# Reshaping a nanobody's interface with a DUF2726 protein

The target was a DUF2726 domain-containing protein from Derxia.

Target sequence: MKLLFLLAVVAIVYFWWKKNARAVVAVRPPMVKRPLDEAQRQLFARLQSALPSAMILAQPSIAQLVESDDASLAAAQLDFAVLGRDARPIGVAVLAPLDPRQETLLTDAGLRVARFKPGALPDDQQIRDAFGYL

Starting nanobody sequence: QVQLQESGGGLVQAGGSLRLSCAASGTDFEIDEMGWYRQAPGKEREFVATIFRGGNTNYADSVKGRFTISRDNAKNTVYLQMNSLKPEDTAVYYCAVFDTGDTFEIYWGQGTQVTVSS

In silico complex, binder last:
């Protein structure tokens, strides 16, 4: 009687501890992510190669580039912004169509919007014509 | 098919002025941005100025304060007023029309020669 009770208590404590240890071990540590997909990475490489003096801002929100009273419209994330020597935005490069209101917001602020298809990325001359002010 | 008709180039003395014009026709898209680029012999084509439909402008640093871009939206025509011309402004000037539809495209005019003599 007393021995069986002691073994049952030990078994309960062991399984409780093992269950809690499993839960702790099952918690995954934070892991790194790839912030750019393959098409974005390829476009970024093309932008860097063609525009060695420009600053390329990856994944900016519209709000980082343009003042707007419409916070939800300006919260949208772009693929890339091209900044001139003084870090002033001169245009954006995107891989998917923008909402027409987002495009209008950018162009009304004087920013060129250039859309490229992932399967037909621009060559250096097209990029320099689009963004190579200097 | 997009057609760009440029005019206004020529020979002028340093300190003089010229006014370039470019009319766009045959577009099946709204023209949001129009502008001017130039190319001197042995150099790459360089940006001069652009203007958006809403009136915002961009200028190359080398022409700021001397050149003024304007447009007539009803005629799809862009103008470049070039004042205080320098020999360094000598180039072929190209009209540019920007298509932001499906894929970004730039349509170019045939070019007009601007020659600034000393």
């Amino acid at each position: 009687m007393k021995l069986l009770f002691l073994l049952a208590v030990v078994a309960i404590v062991y399984f409780w501890w093992k269950k809690n240890a499993r839960a702790v071990v099952a918690v995954r540590p934070p892991m790194v992510k790839r912030p750019l997909d393959e098409a974005q990475r390829q476009l970024f490489a093309r932008l860097q190669s063609a525009l060695p003096s420009a600053m390329i801002l990856a994944q900016p929100s519209i709000a980082q580039l343009v003042e707007s009273d419409d916070a939800s419209l300006a919260a949208a994330q772009l693929d890339f912004a091209v900044l001139g020597r003084d870090a002033r935005p001169i245009g954006v490069a995107v891989l998917a169509p923008l909402d027409p209101r987002q495009e209008t917001l950018l162009t009304d602020a004087g920013l060129r919007v250039a859309r490229f298809k992932p399967g037909a990325l621009p060559d250096d001359q097209q990029i320099r014509d689009a963004f190579g002010y200097l | 098919q997009v057609q760009l008709q440029e005019s206004g180039g020529g020979l002028v003395q340093a300190g003089g002025s010229l006014r370039l014009s470019c009319a766009a026709s045959g577009t099946d898209f709204e023209i949001d941005e129009m502008g001017w680029y130039r190319q001197a012999p042995g150099k790459e084509r360089e940006f001069v100025a652009t203007i958006f439909r809403g009136g915002n402008t961009n200028y190359a640093d080398s022409v700021k304060g001397r050149f003024t871009i304007s447009r007539d939206n009803a005629k799809n025509t862009v103008y470049l007023q070039m004042n205080s011309l320098k020999p360094e402004d000598t180039a072929v000037y190209y009209c540019a029309v920007f298509d932001t539809g499906d894929t970004f495209e730039i349509y170019w005019g045939q070019g007009t020669q601007v020659t600034v003599s000393s």

Every structure and binding outcome here is a computed prediction, not a measurement.

## CDR2, CDR3 and the target strand

The first design, N56F+F98H+T100I, was predicted to weaken binding greatly, so the starting nanobody remained the baseline. In CDR2, N56 had hydrogen-bonded to the backbone of target D108. In CDR3, F98 had rested against target R112, and T100 had hydrogen-bonded to target E103. Phenylalanine and isoleucine side chains cannot make those hydrogen bonds, which may have mattered, but the variant could not be placed reliably on the target.

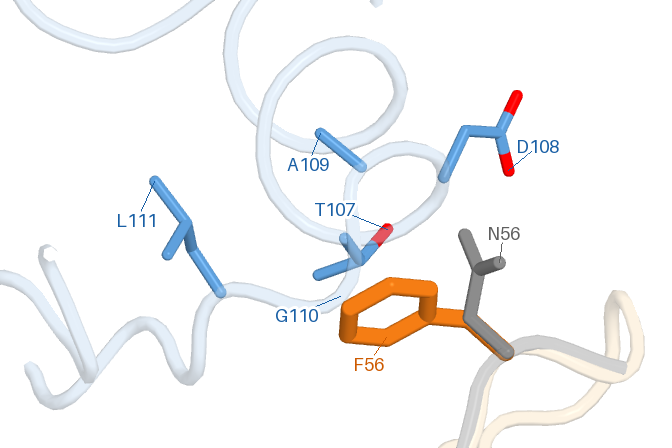
N56F overlaid on the baseline pose near target T107 to L111, with the old side chain gray, the new one orange and target residues blue. In every panel, a dashed line is a polar contact in that particular model; the description keeps to bonds found in a majority of the models.

Predicted affinity also fell sharply with E33D+N56V+F104A, which was discarded. No trustworthy complex emerged, leaving only the old contacts as clues. In CDR1, E33 had formed a salt bridge with target R112, which a shorter aspartate might struggle to reach. In CDR3, F104 had nestled among target R112, A114, F116 and A130, a surface too broad for alanine to cover. Valine also removed the polar group at binder position 56.

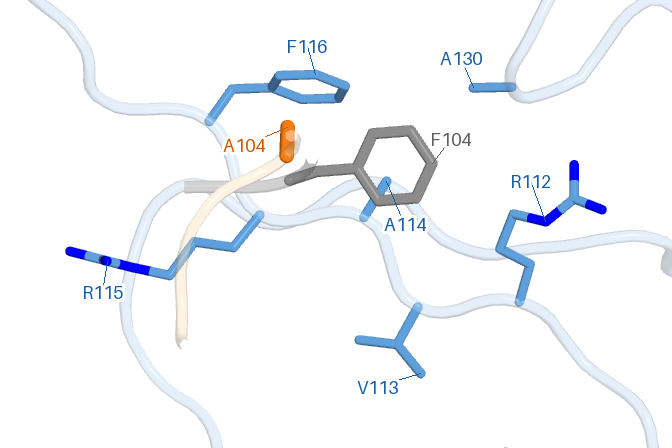
F104A overlaid on the baseline pose, with target R112 to F116 and A130.

T100N+G101T+D102E, all in CDR3, was predicted to strengthen binding and became the baseline. Binder N100 kept the hydrogen bond to target E103 and added bonds to the backbone of target V113 and R115. An amide can both donate and accept hydrogen bonds, which plausibly suited this strand, although the swap was not tested alone. Binder T101, like the glycine, only grazed target R115. Binder E102 kept its backbone hydrogen bond to target R115 but lacked the aspartate's salt bridges to R115 and K117.

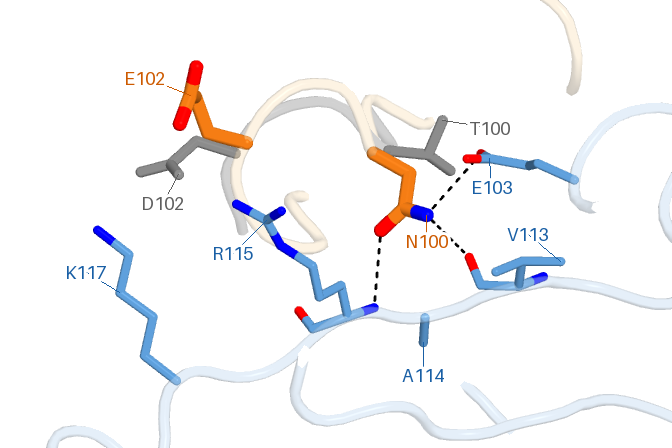
T100N and D102E beside target E103, V113, A114, R115 and K117.

N56R+N58Y+I106R ranked far worse than this new baseline and was dropped. In CDR2, N56 and N58 had hydrogen-bonded to the target backbone at D108 and G110, while I106 in CDR3 had leaned on target D129. Arginines near aspartates might look attractive, yet the variant's binding geometry was uncertain. The bulkier side chains may have fitted poorly so close to the target backbone.

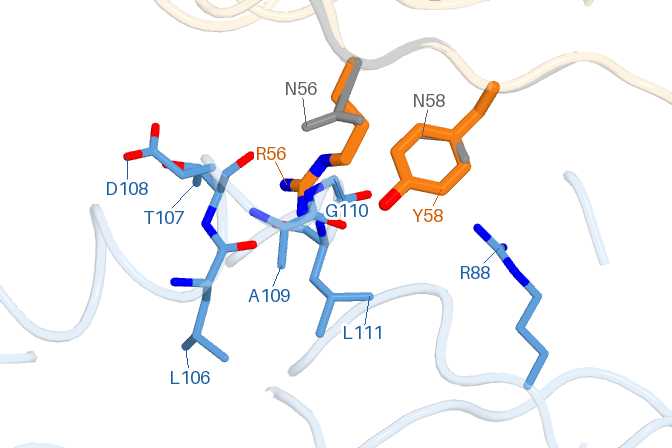
N58Y and N56R overlaid on the baseline pose, with target R88 and L106 to L111.

## Around target D108, K117 and D129

With G54A+T103V, predicted affinity increased, and both swaps entered the baseline. In CDR2, A54 made a light contact with target D108, where glycine had made no consistent one. In CDR3, V103 lay against target K117, as threonine had. Valine replaces threonine's hydroxyl with a methyl group, which may better suit the nonpolar stem of a lysine. Either small change could have supplied the gain.

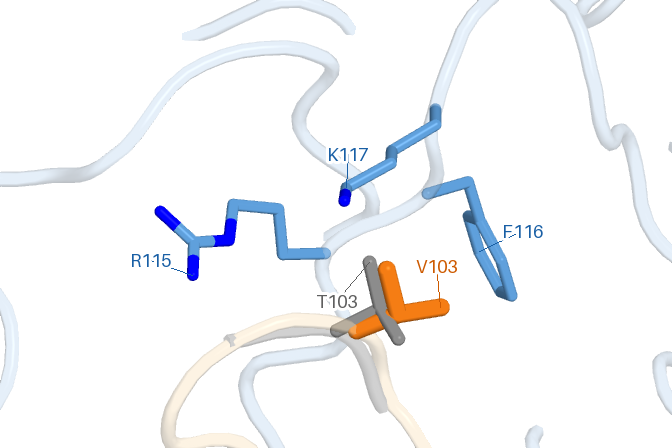
T103V beside target R115, F116 and K117.

A54G+N58H+V103T was expected to be a weaker binder and was not kept. It undid both preceding swaps, giving up the contact with target D108 and returning a hydroxyl to the neighborhood of target K117. Binder H58 preserved the hydrogen bond to the backbone of target G110 and also touched target Y133. The reversions therefore seemed the likelier cause, though the histidine's own effect was unresolved.

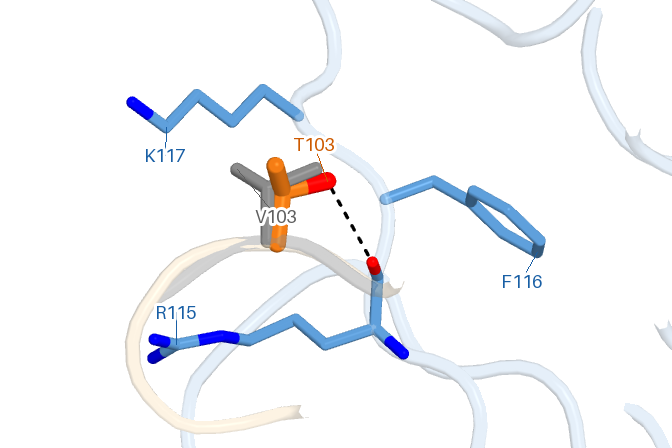
V103T beside target R115, F116 and K117.

Predicted affinity was much lower for D32N+V103M+I106N, and the baseline stood. The local contacts looked harmless: N32 in CDR1 brushed target E103 as well as T107, binder M103 still met target K117, and binder N106 hydrogen-bonded to target D129. Elsewhere, however, framework Y37 lost its packing against target D129, framework E44 its salt bridge with target R128, and binder N100 its hydrogen bond to target E103. These wider losses may have outweighed the new bond.

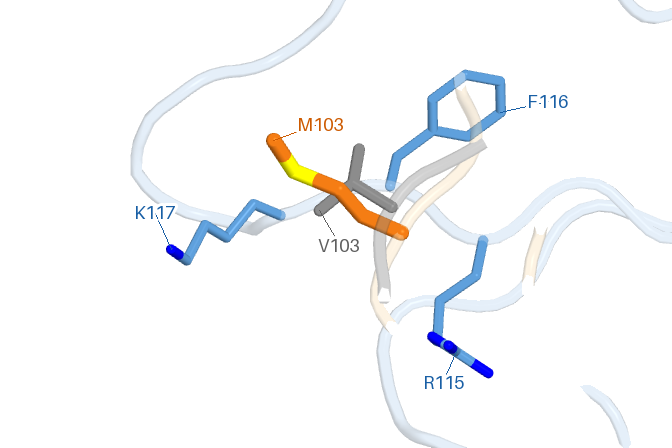
V103M with target R115, F116 and K117.

N56Y+F104Y ranked worse and was set aside. Binder Y104 retained the phenylalanine's contacts and added a hydrogen bond to target R112. Binder Y56 lay over target A109 and G110 but gave up the bond to the D108 backbone. That loss, or the cost of fitting a hydroxyl into the largely nonpolar site around binder position 104, could explain the decline.

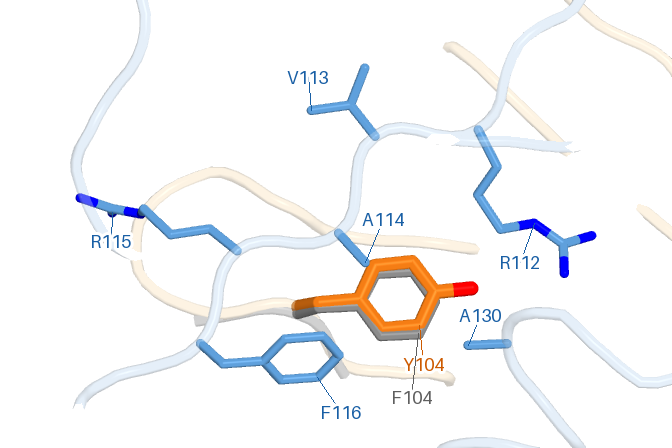
F104Y among target R112 to F116 and A130.

## CDR1 and the surface around target T107 and R112

The CDR1 design E30I+D32P+E33Y was expected to be a stronger binder and became the baseline. Binder I30, like the glutamate before it, had no lasting contact with the target. Binder P32 settled against target T107, which aspartate had only skimmed. Binder Y33 traded the salt bridge with target R112 for packing against T107 and R112, plus a hydrogen bond to the V113 backbone.

The neighbors adjusted too. Binder T50 gained packing and a hydrogen bond with target R112, and framework F47 reached target G132, while binder F98 and F104 eased away from R112 and binder N100 from target A114. An aromatic ring with a polar tip may have suited this surface better than a charge pair, but the gain belonged to the three swaps together.

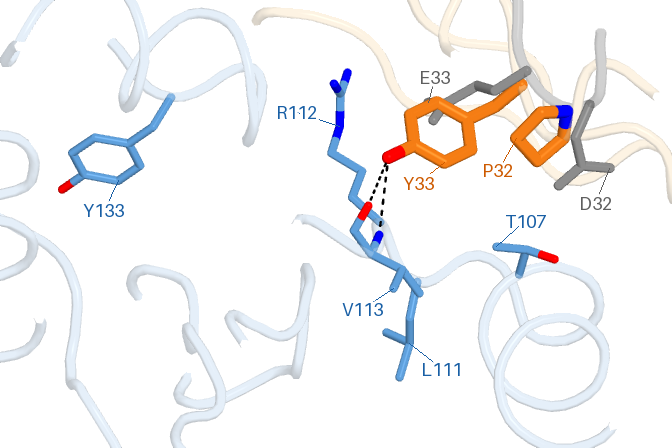
E33Y and D32P with target T107, L111, R112, V113 and Y133.

Y33T+N100H+V103T was predicted to weaken binding severely and went no further. Binder Y33 and N100 had both hydrogen-bonded to the backbone of target V113. Threonine is much shorter than tyrosine, and histidine presents its polar atoms differently from asparagine, so both bonds may have been lost. The valine beside target K117 was also gone. Without a dependable model of the complex, these explanations remained tentative.

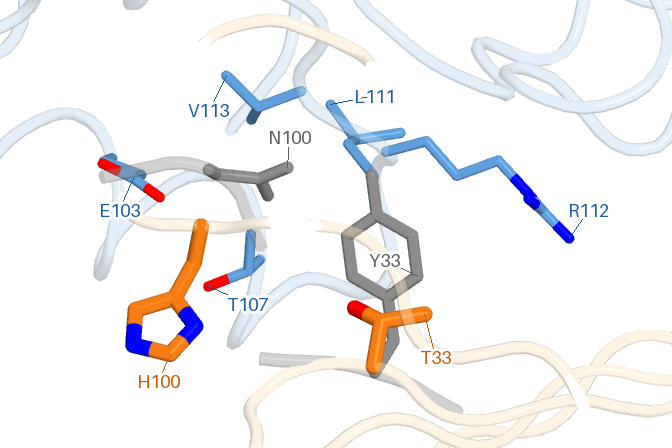
N100H and Y33T overlaid on the baseline pose, with target E103, T107 and L111 to V113.

For P32D+N56I+V103T, predicted affinity decreased steeply, leaving the baseline unchanged. Binder P32, N56 and V103 had rested on target T107, G110 and K117, respectively, and no convincing arrangement was found for their replacements. Two swaps restored residues that earlier baselines had accommodated. This cast some suspicion on the branched isoleucine beside target G110, although the reversions may also have been costly.

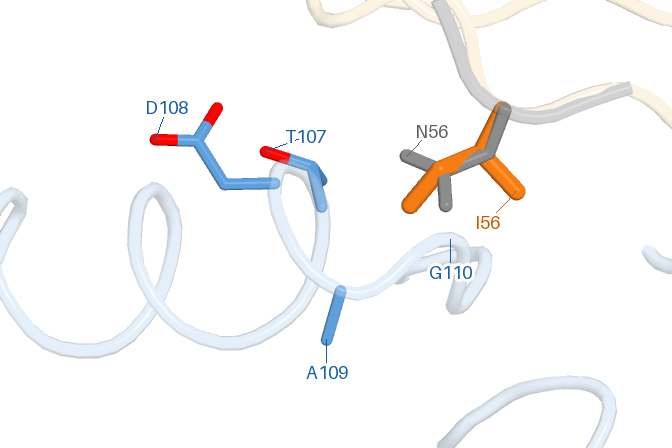
N56I overlaid on the baseline pose near target T107 to G110.

P32Y+N56Y+I106K ranked far worse and was rejected. Its placement on the target was unresolved. Binder Y56 had previously been compatible with a defined complex, so it was probably not the whole cause. Tyrosine may have been too large for the proline's place against target T107. Lysine brought a positive charge near target D129, which already had a salt-bridge partner in framework R45.

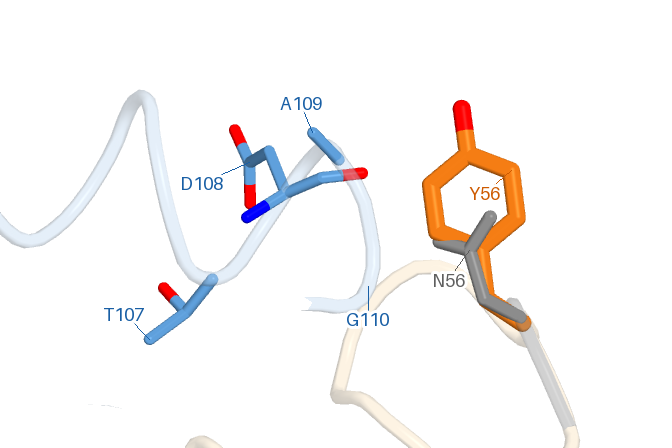
N56Y overlaid on the baseline pose near target T107 to G110.

## Where the three loops meet target G110 to V113

F52L+F98Y+N100D was expected to be a much weaker binder and was not adopted. In CDR2, F52 had spanned target T107, G110, L111 and R112, a patch that leucine would probably cover less fully. Binder F98 had made only glancing contacts. Aspartate at binder position 100 removed a hydrogen-bond donor beside target V113 and put a negative charge near target E103. The modeled complex was too uncertain to distinguish these effects.

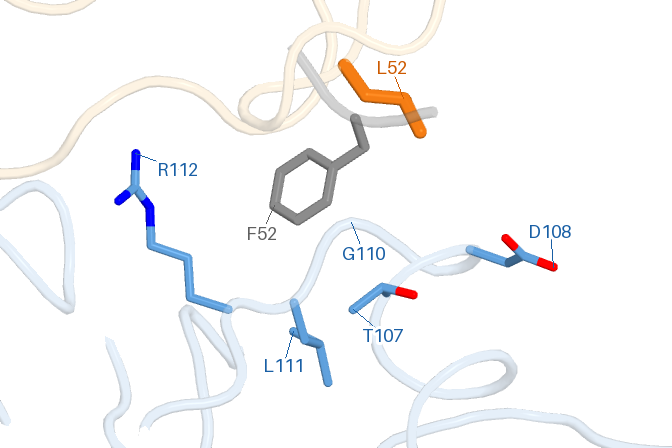
F52L with target T107, D108, G110, L111 and R112.

Predicted affinity was also far lower with P32Y+F52Q+N100Y, so the baseline held. Again, no reliable binding mode emerged. Glutamine replaced the broad ring of binder F52 with a flexible polar group, while tyrosines replaced compact residues facing target T107 and V113. Lost packing and crowding were both plausible causes.

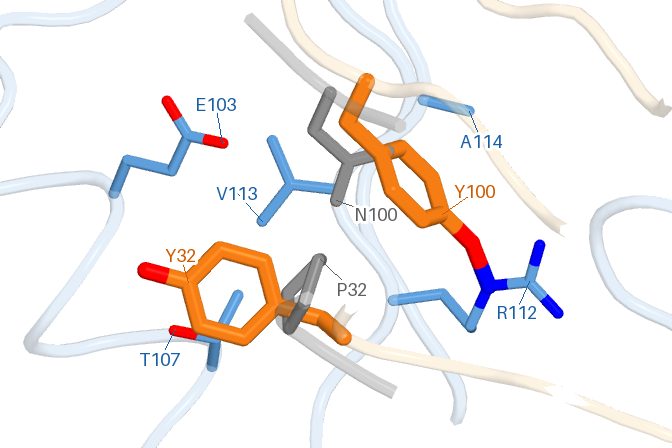
N100Y and P32Y with target E103, T107, R112, V113 and A114.

Y33E+N56V+N100T ranked worse and was not carried forward. Binder E33 regained its salt bridge with target R112, and binder T100 its hydrogen bond to target E103, but neither bonded to the V113 backbone. Binder V56 still touched target G110. Around target R112, binder F98 and F104 recovered their packing, while binder Y37 and T50 lost their hydrogen bonds. The result suggested that the restored contacts were worth less than those they displaced.

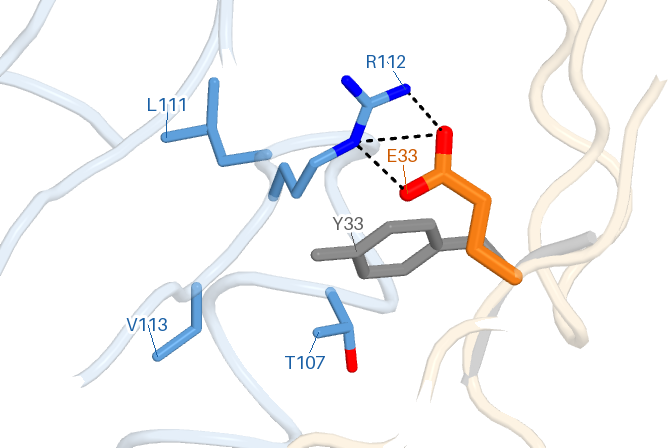
Y33E with target T107, L111, R112 and V113.

## The interface as a whole

The best design combined E30I+D32P+E33Y+G54A+T100N+G101T+D102E+T103V. Its predicted affinity was far higher than that of the starting nanobody, and its interface was modeled with confidence.

Final sequence: QVQLQESGGGLVQAGGSLRLSCAASGTDFIIPYMGWYRQAPGKEREFVATIFRAGNTNYADSVKGRFTISRDNAKNTVYLQMNSLKPEDTAVYYCAVFDNTEVFEIYWGQGTQVTVSS

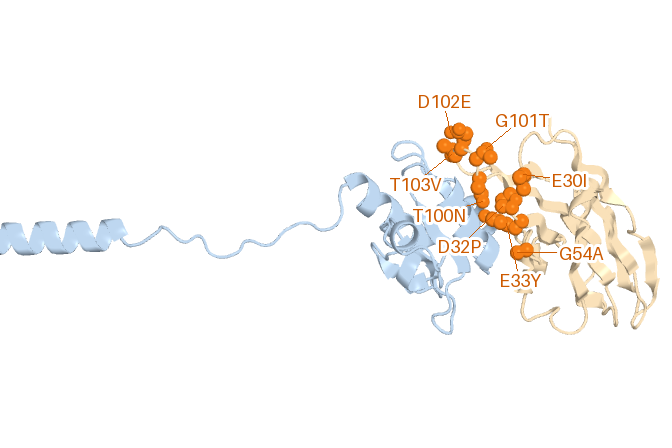
The whole final complex, with the target pale blue, the binder pale orange and side chains that differ from the start as orange spheres.

The predictions favored a binder that combined aromatic packing with hydrogen bonds to the backbone of the target strand from R112 to F116. Binder Y33 and N100 bonded to target V113, and the backbone of binder F104 paired with that of target R115. The rings of binder F52 and F104 covered neighboring patches, while the hydroxyls of binder Y37 and T50 engaged target R112.

Around this center, the favored design carried compact nonpolar residues: P32 against target T107, A54 against target D108 and V103 against target K117. Binder E44, R45 and E102 supplied complementary charges for target R128, D129 and R115, respectively. Binder Y37, I106 and W108 surrounded target D129, and binder F47 covered target G132 and L134.

The predictions disfavored designs that removed the rings at binder positions 33, 52 or 104, put bulky residues at 32 or 100, or made 106 polar or charged. Every design that replaced binder N56 also ranked worse, making asparagine the safer choice there. Because swaps always came in groups, these preferences are better supported as combinations than as rules for single residues.